Biochemist: The target is a TIGR03668 family PPOX class F420-dependent oxidoreductase from a Dehalococcoidia bacterium, possibly just one domain of it.

Target sequence: MPRDTLTDEETRFVRRARVARLGTASAGGQPNVVPVCFELLDGRIYIGLDSKPKSVAHLRLRRVRNILENPRVSFLVDWYDDDWSRLGYVMITASATLDLQESERGRAIFALRSKYPQYLRLLPDDAPVIRVTPIRVSSWGNTDDDD

Starting minibinder, 94 residues: DEEEDYELLEEAYREYKEGKISREEFKYFIQGARYGDDNPAFPYLMAKLSVEEFYELVIKFLKKLIERFKDNKELVEIIKEVLERWEKALKEVQ

A model of the two together, with the target as the first chain:
């Protein structure tokens, strides 16, 4: 059943994770997959772009260039365990943008700093933020297990 | 690789000296030169390390930069400003 929202169980699973995988593609379709820090807020996912000024450095990142050319992205949170009963994933087909209202970007930065206190020094108040909006959410395995 | 970090810093410093980036932009580059989002290992460090441990890594790297570039007094002065900020931040979490 296709869904564009996470269930409560999927939300908890995603929030517990500290690293996810972001898939992007160029306009020509060349994929790129990288690990990311992220936070889930109000059903959307936010990824900060640390330390580098807007004018030069972040525009060189492949994930940023890909999103500007092609907003279609994938986002994956998974947990591998040798115990079968503990395996799970949440897989999200989504769209992404860097074009956020100032207040939304500010709330995202606050949420990211709360999840990763290291961002207090790395993620300035004016940092760019990628917003990932789910289009289709699916999951499998033990997404509702809190241990 | 340490040599890649040093080469990128030298390039960013030249851009700063040429006026292509501001002093504050250069300081942001310095602090994220090794431990920032253009390093694919960065999310794992953020997830694995405490705030204190992460700050200690950044401070250690900044001290290596000061020693590596000791003959360039202006560059060392800028790196020391960044180091001072991070040392203060470390004390606040200890």
């Amino acid at each position: 059943m296709p869904r564009d929202t996470l269930t409560d169980e999927e939300t908890r699973f995603v929030r517990r994770a500290r690293v996810a995988r972001l898939g992007t593609a160029s306009a020509g379709g060349q994929p790129n997959v990288v690990p990311v820090c992220f936070e889930l807020l109000d059903g959307r996912i936010y990824i900060g772009l640390d330390s580098k000024p807007k004018s030069v450095a972040h525009l060189r990142l492949r994930r940023v260039r890909n999103i500007l050319e092609n907003p279609r992205v994938s986002f994956l949170v998974d947990w591998y365990d040798d115990d079968w009963s503990r395996l799970g994933y949440v897989m999200i087909t989504a769209s992404a943008t860097l074009d956020l209202q100032e207040s939304e970007r500010g709330r995202a930065i606050f949420a990211l700093r709360s999840k990763y206190p290291q961002y207090l020094r790395l993620l300035p108040d004016d940092a760019p933020v990628i917003r990932v909006t789910p289009i289709r959410v699916s999951s499998w395995g033990n997404t509702d297990d809190d241990d | 690789d340490e040599e890649e970090d040093y080469e990128l810093l030298e390039e960013a410093y030249r851009e700063y000296k040429e006026g292509k980036i501001s002093r504050e932009e250069f300081k942001y580059f310095i602090q994220g030169a090794r431990y920032g989002d253009d390093n694919p290992a960065f999310p794992y460090l953020m997830a694995k390390l405490s705030v204190e441990e992460f700050y200690e890594l950044v401070i250690k790297f900044l001290k290596k930069l000061i020693e590596r570039f000791k003959d360039n007094k202006e560059l060392v002065e800028i790196i020391k400003e960044v180091l001072e900020r991070w040392e203060k931040a470390l004390k606040e979490v200890q």

How does it sit?

Structural biologist: All structures and binding outcomes here are computer predictions, not measurements. The binder's helix 2 lies along the target's Ser51 to Pro53, and the following loop meets target Asp50 and Arg63. Helix 3 rests on target Val19, Pro35 and Tyr119, while helices 4 and 5 gather around target Arg121 and Leu122. Each variant is compared with the parent, the best design so far.

Biochemist: In the binder's helix 2, Phe29 packs against target Lys52, and Gly32 hydrogen-bonds to it through the backbone. What do Phe29Gln and Gly32Glu do?

Structural biologist: The predicted effect is strongly negative. Gln29 has no lasting contact. Glu32 forms a salt bridge with Lys52 but sits near target Asp50, and binder Asp38 switches from Lys52 to target Arg60. Lost packing and charge repulsion could both contribute.

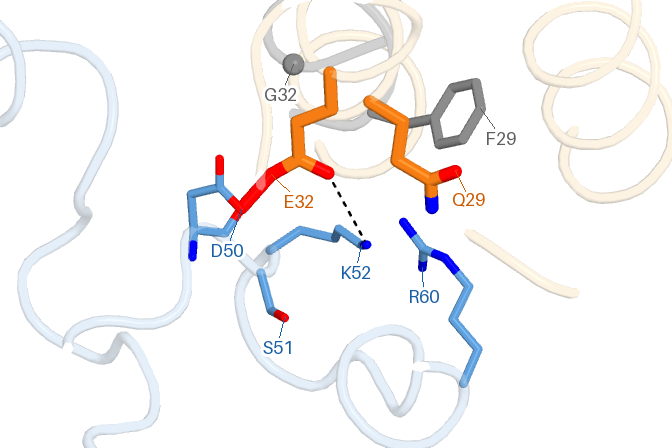
Gly32Glu and Phe29Gln near target Asp50, Lys52 and Arg60, with old side chains gray, new ones orange and target residues blue. In every panel, a dashed line is a polar contact in that particular model; a bond that most other predictions lack is treated as absent in the text.

Biochemist: Binder Glu25 touches target Pro53, and loop residue Tyr35 grazes target Leu122. How about Glu25Gln with Tyr35Arg?

Structural biologist: Together their predicted effect is negative. Gln25 keeps Pro53, and Arg35 only brushes target Asp50. Binder Tyr28 and Gly32 lose contacts with target Ser51 and Lys52, so helix 2 may sit less well.

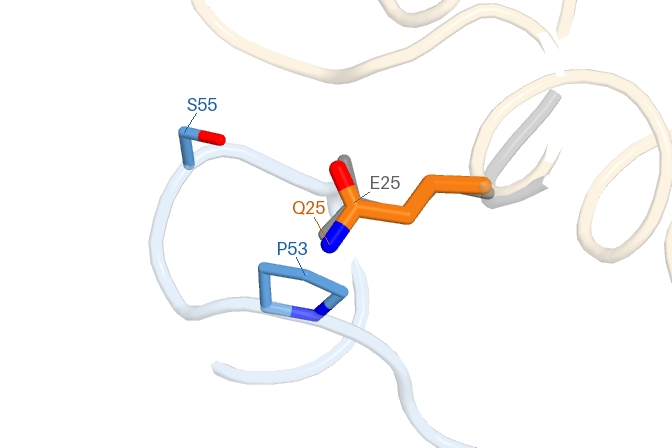
Glu25Gln beside target Pro53 and Ser55.

Biochemist: Tyr28 lies against target Ser51 and Pro124. What about Tyr28His?

Structural biologist: The predicted effect is neutral. The smaller ring hardly reaches Ser51, suggesting that the tyrosine's packing contributes little in this parent.

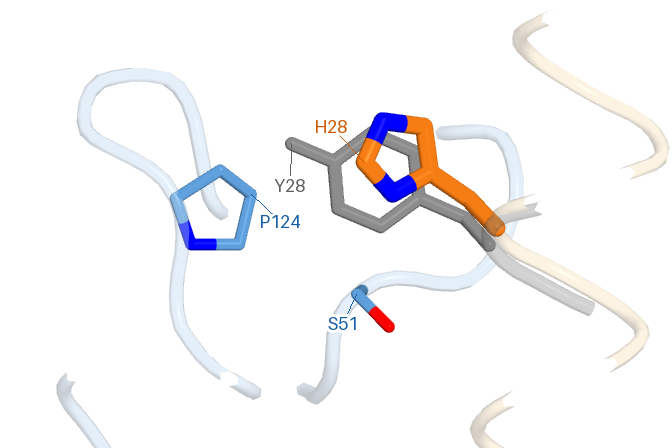
Tyr28His with target Ser51 and Pro124.

Biochemist: Binder Gln31 hydrogen-bonds to the target's Arg121 backbone. Asp37, in the loop, packs on target Leu49 and Asp50, bonds through its backbone to Asp50 and Arg63, and also bonds to Asp50's backbone despite their like charges. And with Gln31Asp and Asp37Lys?

Structural biologist: The pair has a large negative predicted effect. Asp31 loses its hydrogen bond. Lys37 keeps its backbone bonds but reaches toward target Tyr119 and Leu122, giving up the bond to Asp50's backbone. Binder Phe29 and Gly32 also release Lys52. Those losses may outweigh any relief of repulsion.

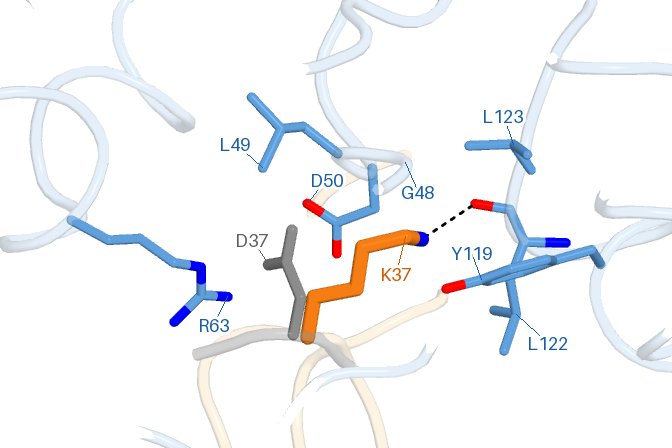
Asp37Lys among target Leu49, Asp50, Arg63, Tyr119 and Leu122.

Biochemist: Loop residue Gly36 skims target Asp50, and Ala89 in helix 5 touches target Arg121. What follows from Gly36Gln and Ala89Leu?

Structural biologist: A negative predicted effect. Gln36 hydrogen-bonds to Asp50 and Leu89 still meets Arg121, but binder Tyr28, Phe29 and Gln31 each lose a contact. The loop may need glycine's flexibility, though this pair cannot establish that.

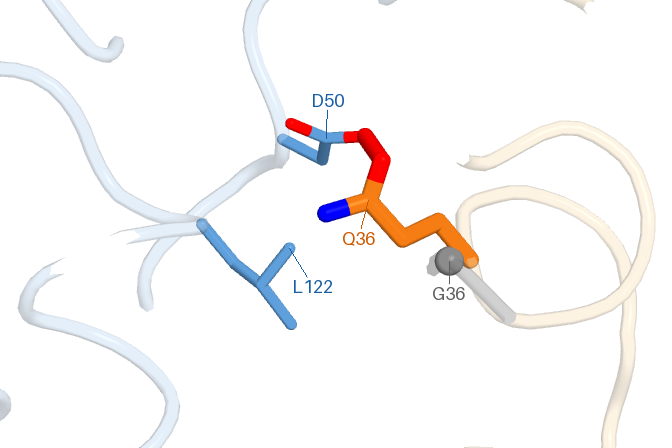
Gly36Gln near target Asp50 and Leu122.

Biochemist: Pro43 in helix 3 sits on target Val19, Pro35 and Val36. How does Pro43Val fare?

Structural biologist: Its predicted effect is negative. Valine keeps those partners and adds target Cys37, although binder Phe29 leaves Lys52. The local contacts don't explain the decline; perhaps proline's rigid ring helps shape the start of this helix.

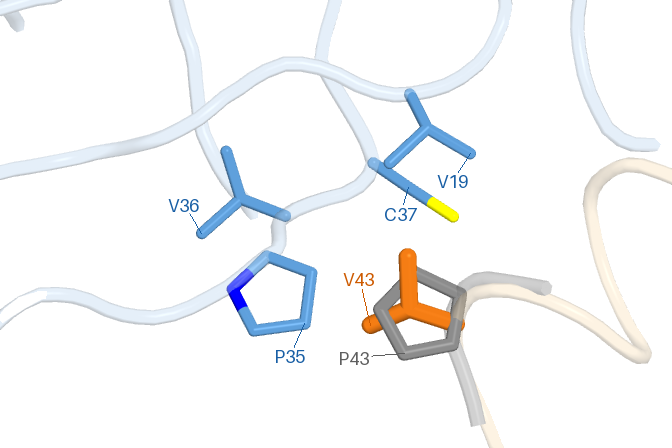
Pro43Val against target Val19, Pro35, Val36 and Cys37.

Biochemist: Binder Val51 in helix 4 packs on target Pro117, and Arg85 in helix 5 scarcely touches target Arg121. What about Val51Thr with Arg85Glu?

Structural biologist: Here the predicted effect is positive, and this variant becomes the parent. Thr51 only grazes target Pro117 and Gln118. Glu85 forms a salt bridge with Arg121, while binder Glu92 loses its own. Turning a like charge into an opposite one plausibly helps, but the two replacements share the result.

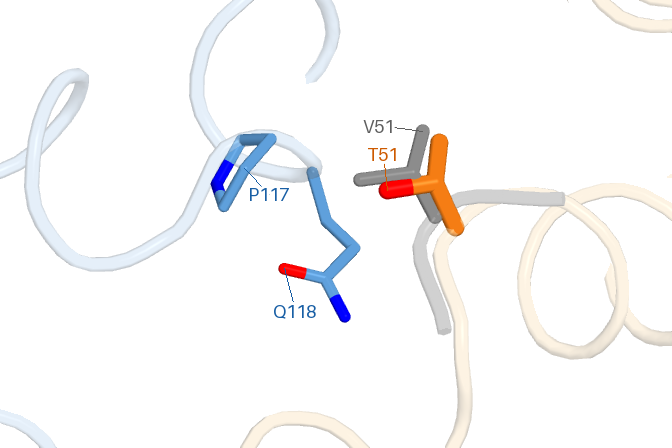
Val51Thr beside target Pro117 and Gln118.

Biochemist: Asp37 now also touches target Leu61, and Asp38 pairs with target Lys52. What happens with Asp37Asn and Asp38Trp?

Structural biologist: The predicted effect is sharply negative. Asn37 keeps its packing and its bond to target Arg63 but loses the bonds to Asp50. Trp38 trades the salt bridge for packing on target Ala57, Arg60 and Leu61. Added bulk seems a poor substitute for this polar network.

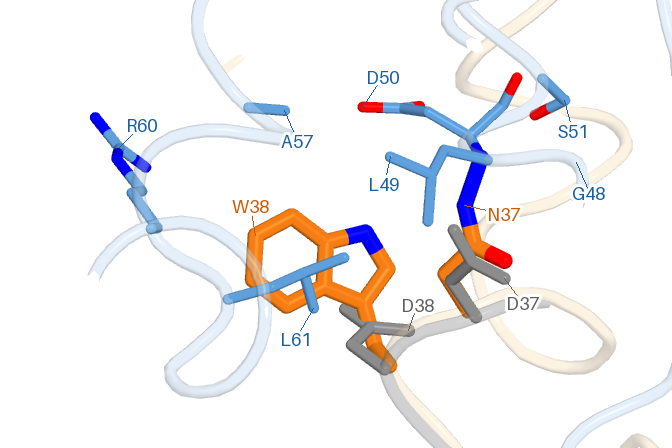
Asp37Asn and Asp38Trp near target Asp50, Ala57, Arg60 and Leu61.

Biochemist: Tyr28 still rests on target Ser51 and Pro124. What does Tyr28His do in this parent?

Structural biologist: Again the predicted effect is neutral. His28 hydrogen-bonds to Ser51, which may offset the lost packing.

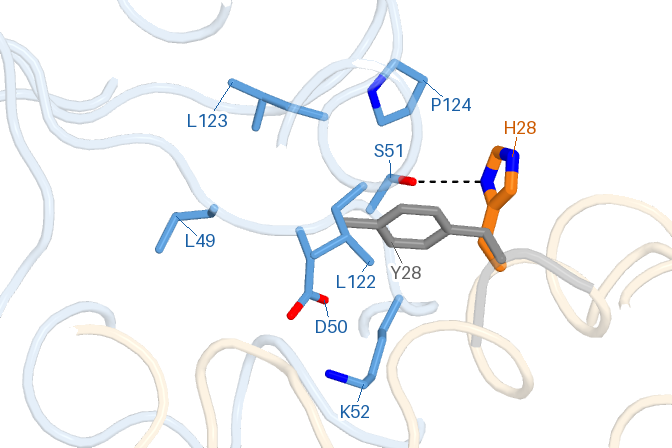
Tyr28His near target Ser51, Lys52 and Pro124.

Biochemist: Binder Asp1 has no stable target contact, while Asp37 holds target Asp50 and Arg63. How about Asp1Ser with Asp37Glu?

Structural biologist: The predicted effect is negligible. Ser1 also makes no lasting contact. Glu37 loses the bond to Asp50's backbone but keeps its own backbone bonds, forms a salt bridge with Arg63 and hydrogen-bonds to target Tyr119. It looks like an even trade.

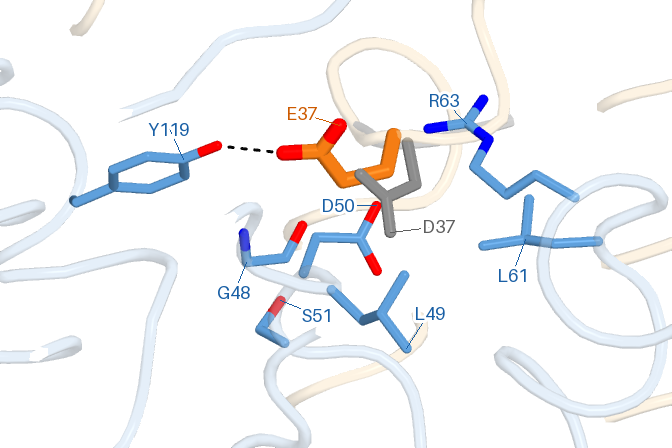
Asp37Glu with target Asp50, Arg63 and Tyr119.

Biochemist: Glu85 pairs with target Arg121. What comes of Glu85Ile?

Structural biologist: That replacement has a strongly negative predicted effect. Isoleucine barely reaches Arg121, and binder Phe29 and Gly32 lose Lys52 as well. As the only change, it supports an acid at 85, which may steady the wider pose.

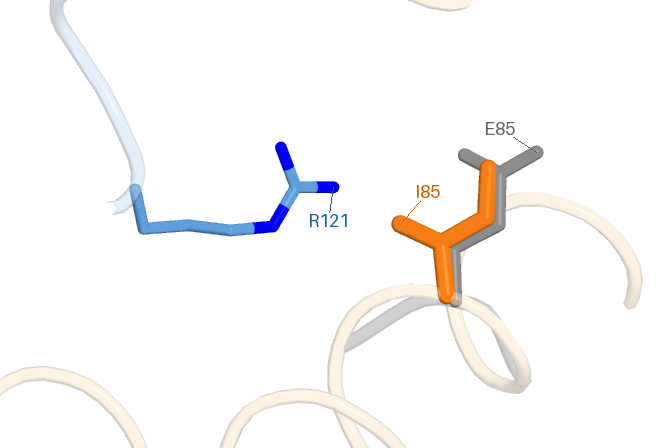
Glu85Ile beside target Arg121, with the old binder overlaid on the new pose.

Biochemist: Glu15 in helix 1 touches target Val56, and Ala89 touches target Arg121. And Glu15Lys with Ala89Leu?

Structural biologist: The predicted effect is about nil. Both keep their partners, though binder Tyr55 leaves Arg121. Leu89 appears tolerable here, which casts some suspicion on Gln36 in the earlier pair.

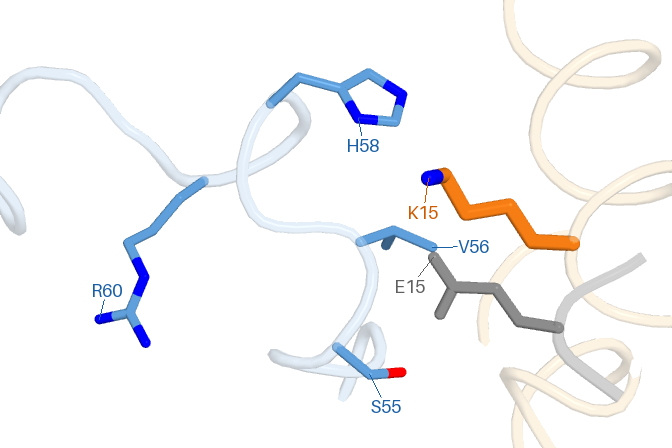
Glu15Lys near target Ser55, Val56 and Arg60.

Biochemist: Phe29 now covers target Lys52, Pro53 and Val56, and Asp37 bonds to target Asp50 and Arg63. What about Phe29Asp with Asp37Tyr?

Structural biologist: Their predicted effect is heavily negative. Asp29 gains a salt bridge with Lys52 but abandons Pro53 and Val56. Tyr37 keeps its packing but none of the hydrogen bonds. The new charge pair apparently cannot repay those losses.

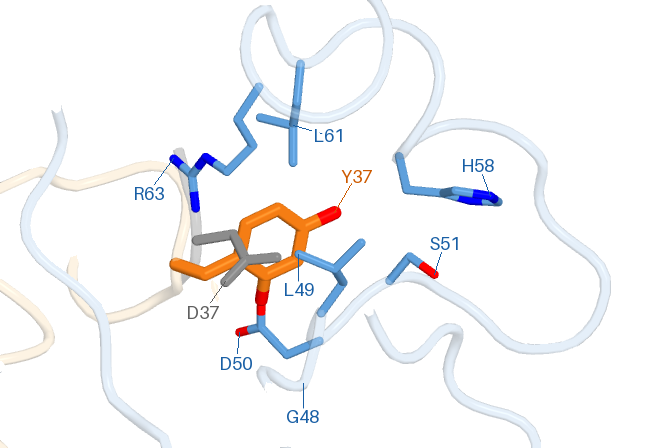
Asp37Tyr among target Leu49, Asp50, Leu61 and Arg63.

Biochemist: Gly32 makes its backbone bond to target Lys52. How does Gly32Val do?

Structural biologist: The predicted effect is positive, giving a new parent. Val32 packs against target Asp50 and Lys52, although that backbone bond and Gln31's bond to target Arg121 disappear. A compact, uncharged side chain probably fills the space without the repulsion that glutamate brings.

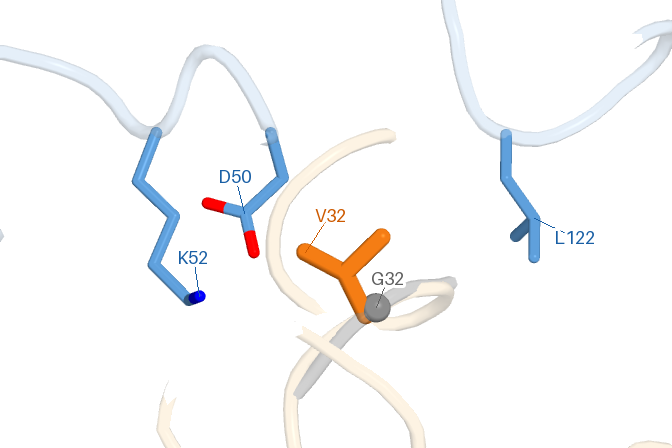
Gly32Val with target Asp50, Lys52 and Leu122.

Biochemist: Tyr28 now packs on target Asp50, Ser51, Lys52 and Pro124, and hydrogen-bonds to the backbones of Ser51 and Leu122. Asp37 sits as before. What if Tyr28His and Asp37Glu are combined?

Structural biologist: The predicted effect is negative, although each appears in earlier neutral variants. Glu37 again finds target Arg63 and Tyr119, but His28 keeps only the packing on Ser51 and Pro124. With Val32 present, tyrosine may have more to lose, though the pair leaves that uncertain.

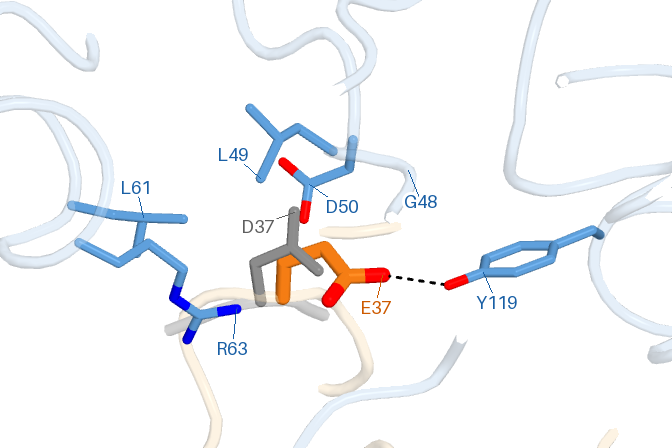
Asp37Glu near target Asp50, Leu61, Arg63 and Tyr119.

Biochemist: Tyr55 in helix 4 leans on target Arg121. What about Tyr55Trp?

Structural biologist: This has a neutral predicted effect. Trp55 keeps Arg121, packs on target Gln118 and bonds to its backbone, while binder Phe42 loses target Leu122. The gains and the loss may cancel.

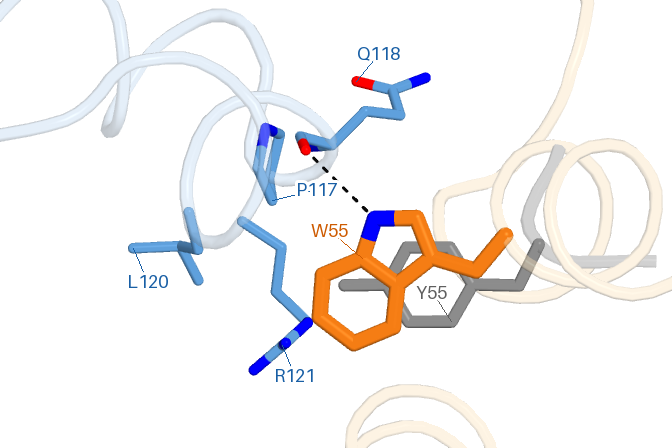
Tyr55Trp beside target Gln118 and Arg121.

Biochemist: Neither Leu8 in helix 1 nor Leu62 in helix 4 contacts the target consistently. What do Leu8Glu and Leu62Ile do?

Structural biologist: No appreciable effect is predicted. Glu8 touches target Leu59 and Ile62 stays clear, so both seem peripheral to binding.

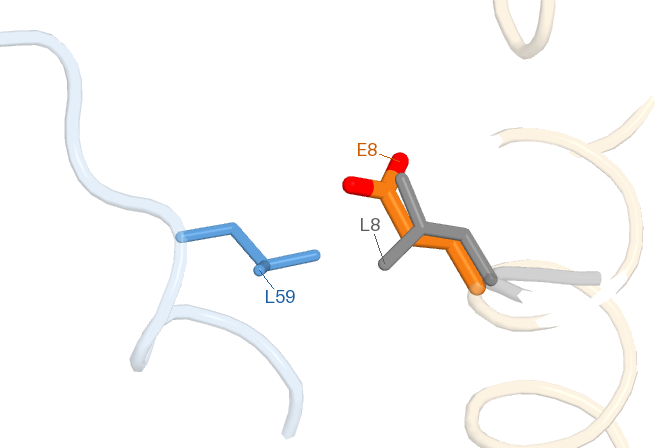
Leu8Glu near target Leu59.

Biochemist: Which design is best overall?

Structural biologist: The one carrying Gly32Val, Val51Thr and Arg85Glu. Its interface is confidently modelled, and its predicted binding is far better than the starting design's.

Final sequence: DEEEDYELLEEAYREYKEGKISREEFKYFIQVARYGDDNPAFPYLMAKLSTEEFYELVIKFLKKLIERFKDNKELVEIIKEVLEEWEKALKEVQ

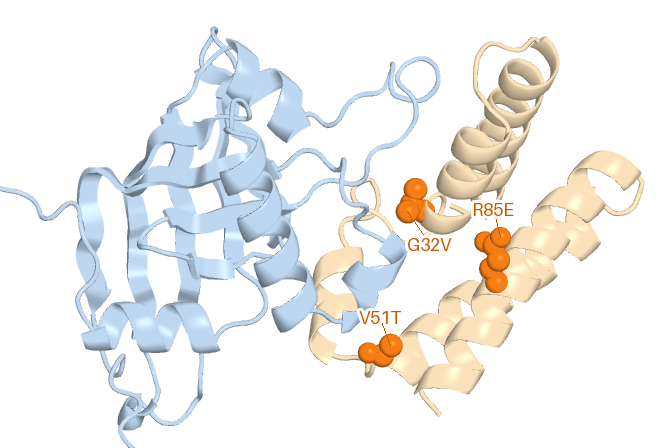
The final complex, target pale blue and binder pale orange, with side chains that differ from the start as orange spheres.

Biochemist: So what does this target want from a binder?

Structural biologist: Along the target's Asp50 to Val56, the predictions favor aromatic Tyr28 and Phe29, compact Val32, and acids at 37 and 38. Near target Arg121 they favor an acid at 85, although that salt bridge is not among the final model's steady contacts.

On the target's nonpolar patch around Val19 and Pro35, they prefer proline to valine at 43. Binder Phe42, Tyr44, Met46, Phe54 and Trp86 supply further packing, but no variant tests them, and position 55 accepts tyrosine or tryptophan.

The predictions disfavor isoleucine at 85 and, on evidence from paired replacements, polar residues at 29, an acid at 32, and removing the acids at 37 and 38. They also suggest rechecking a tolerated replacement whenever its neighbors change.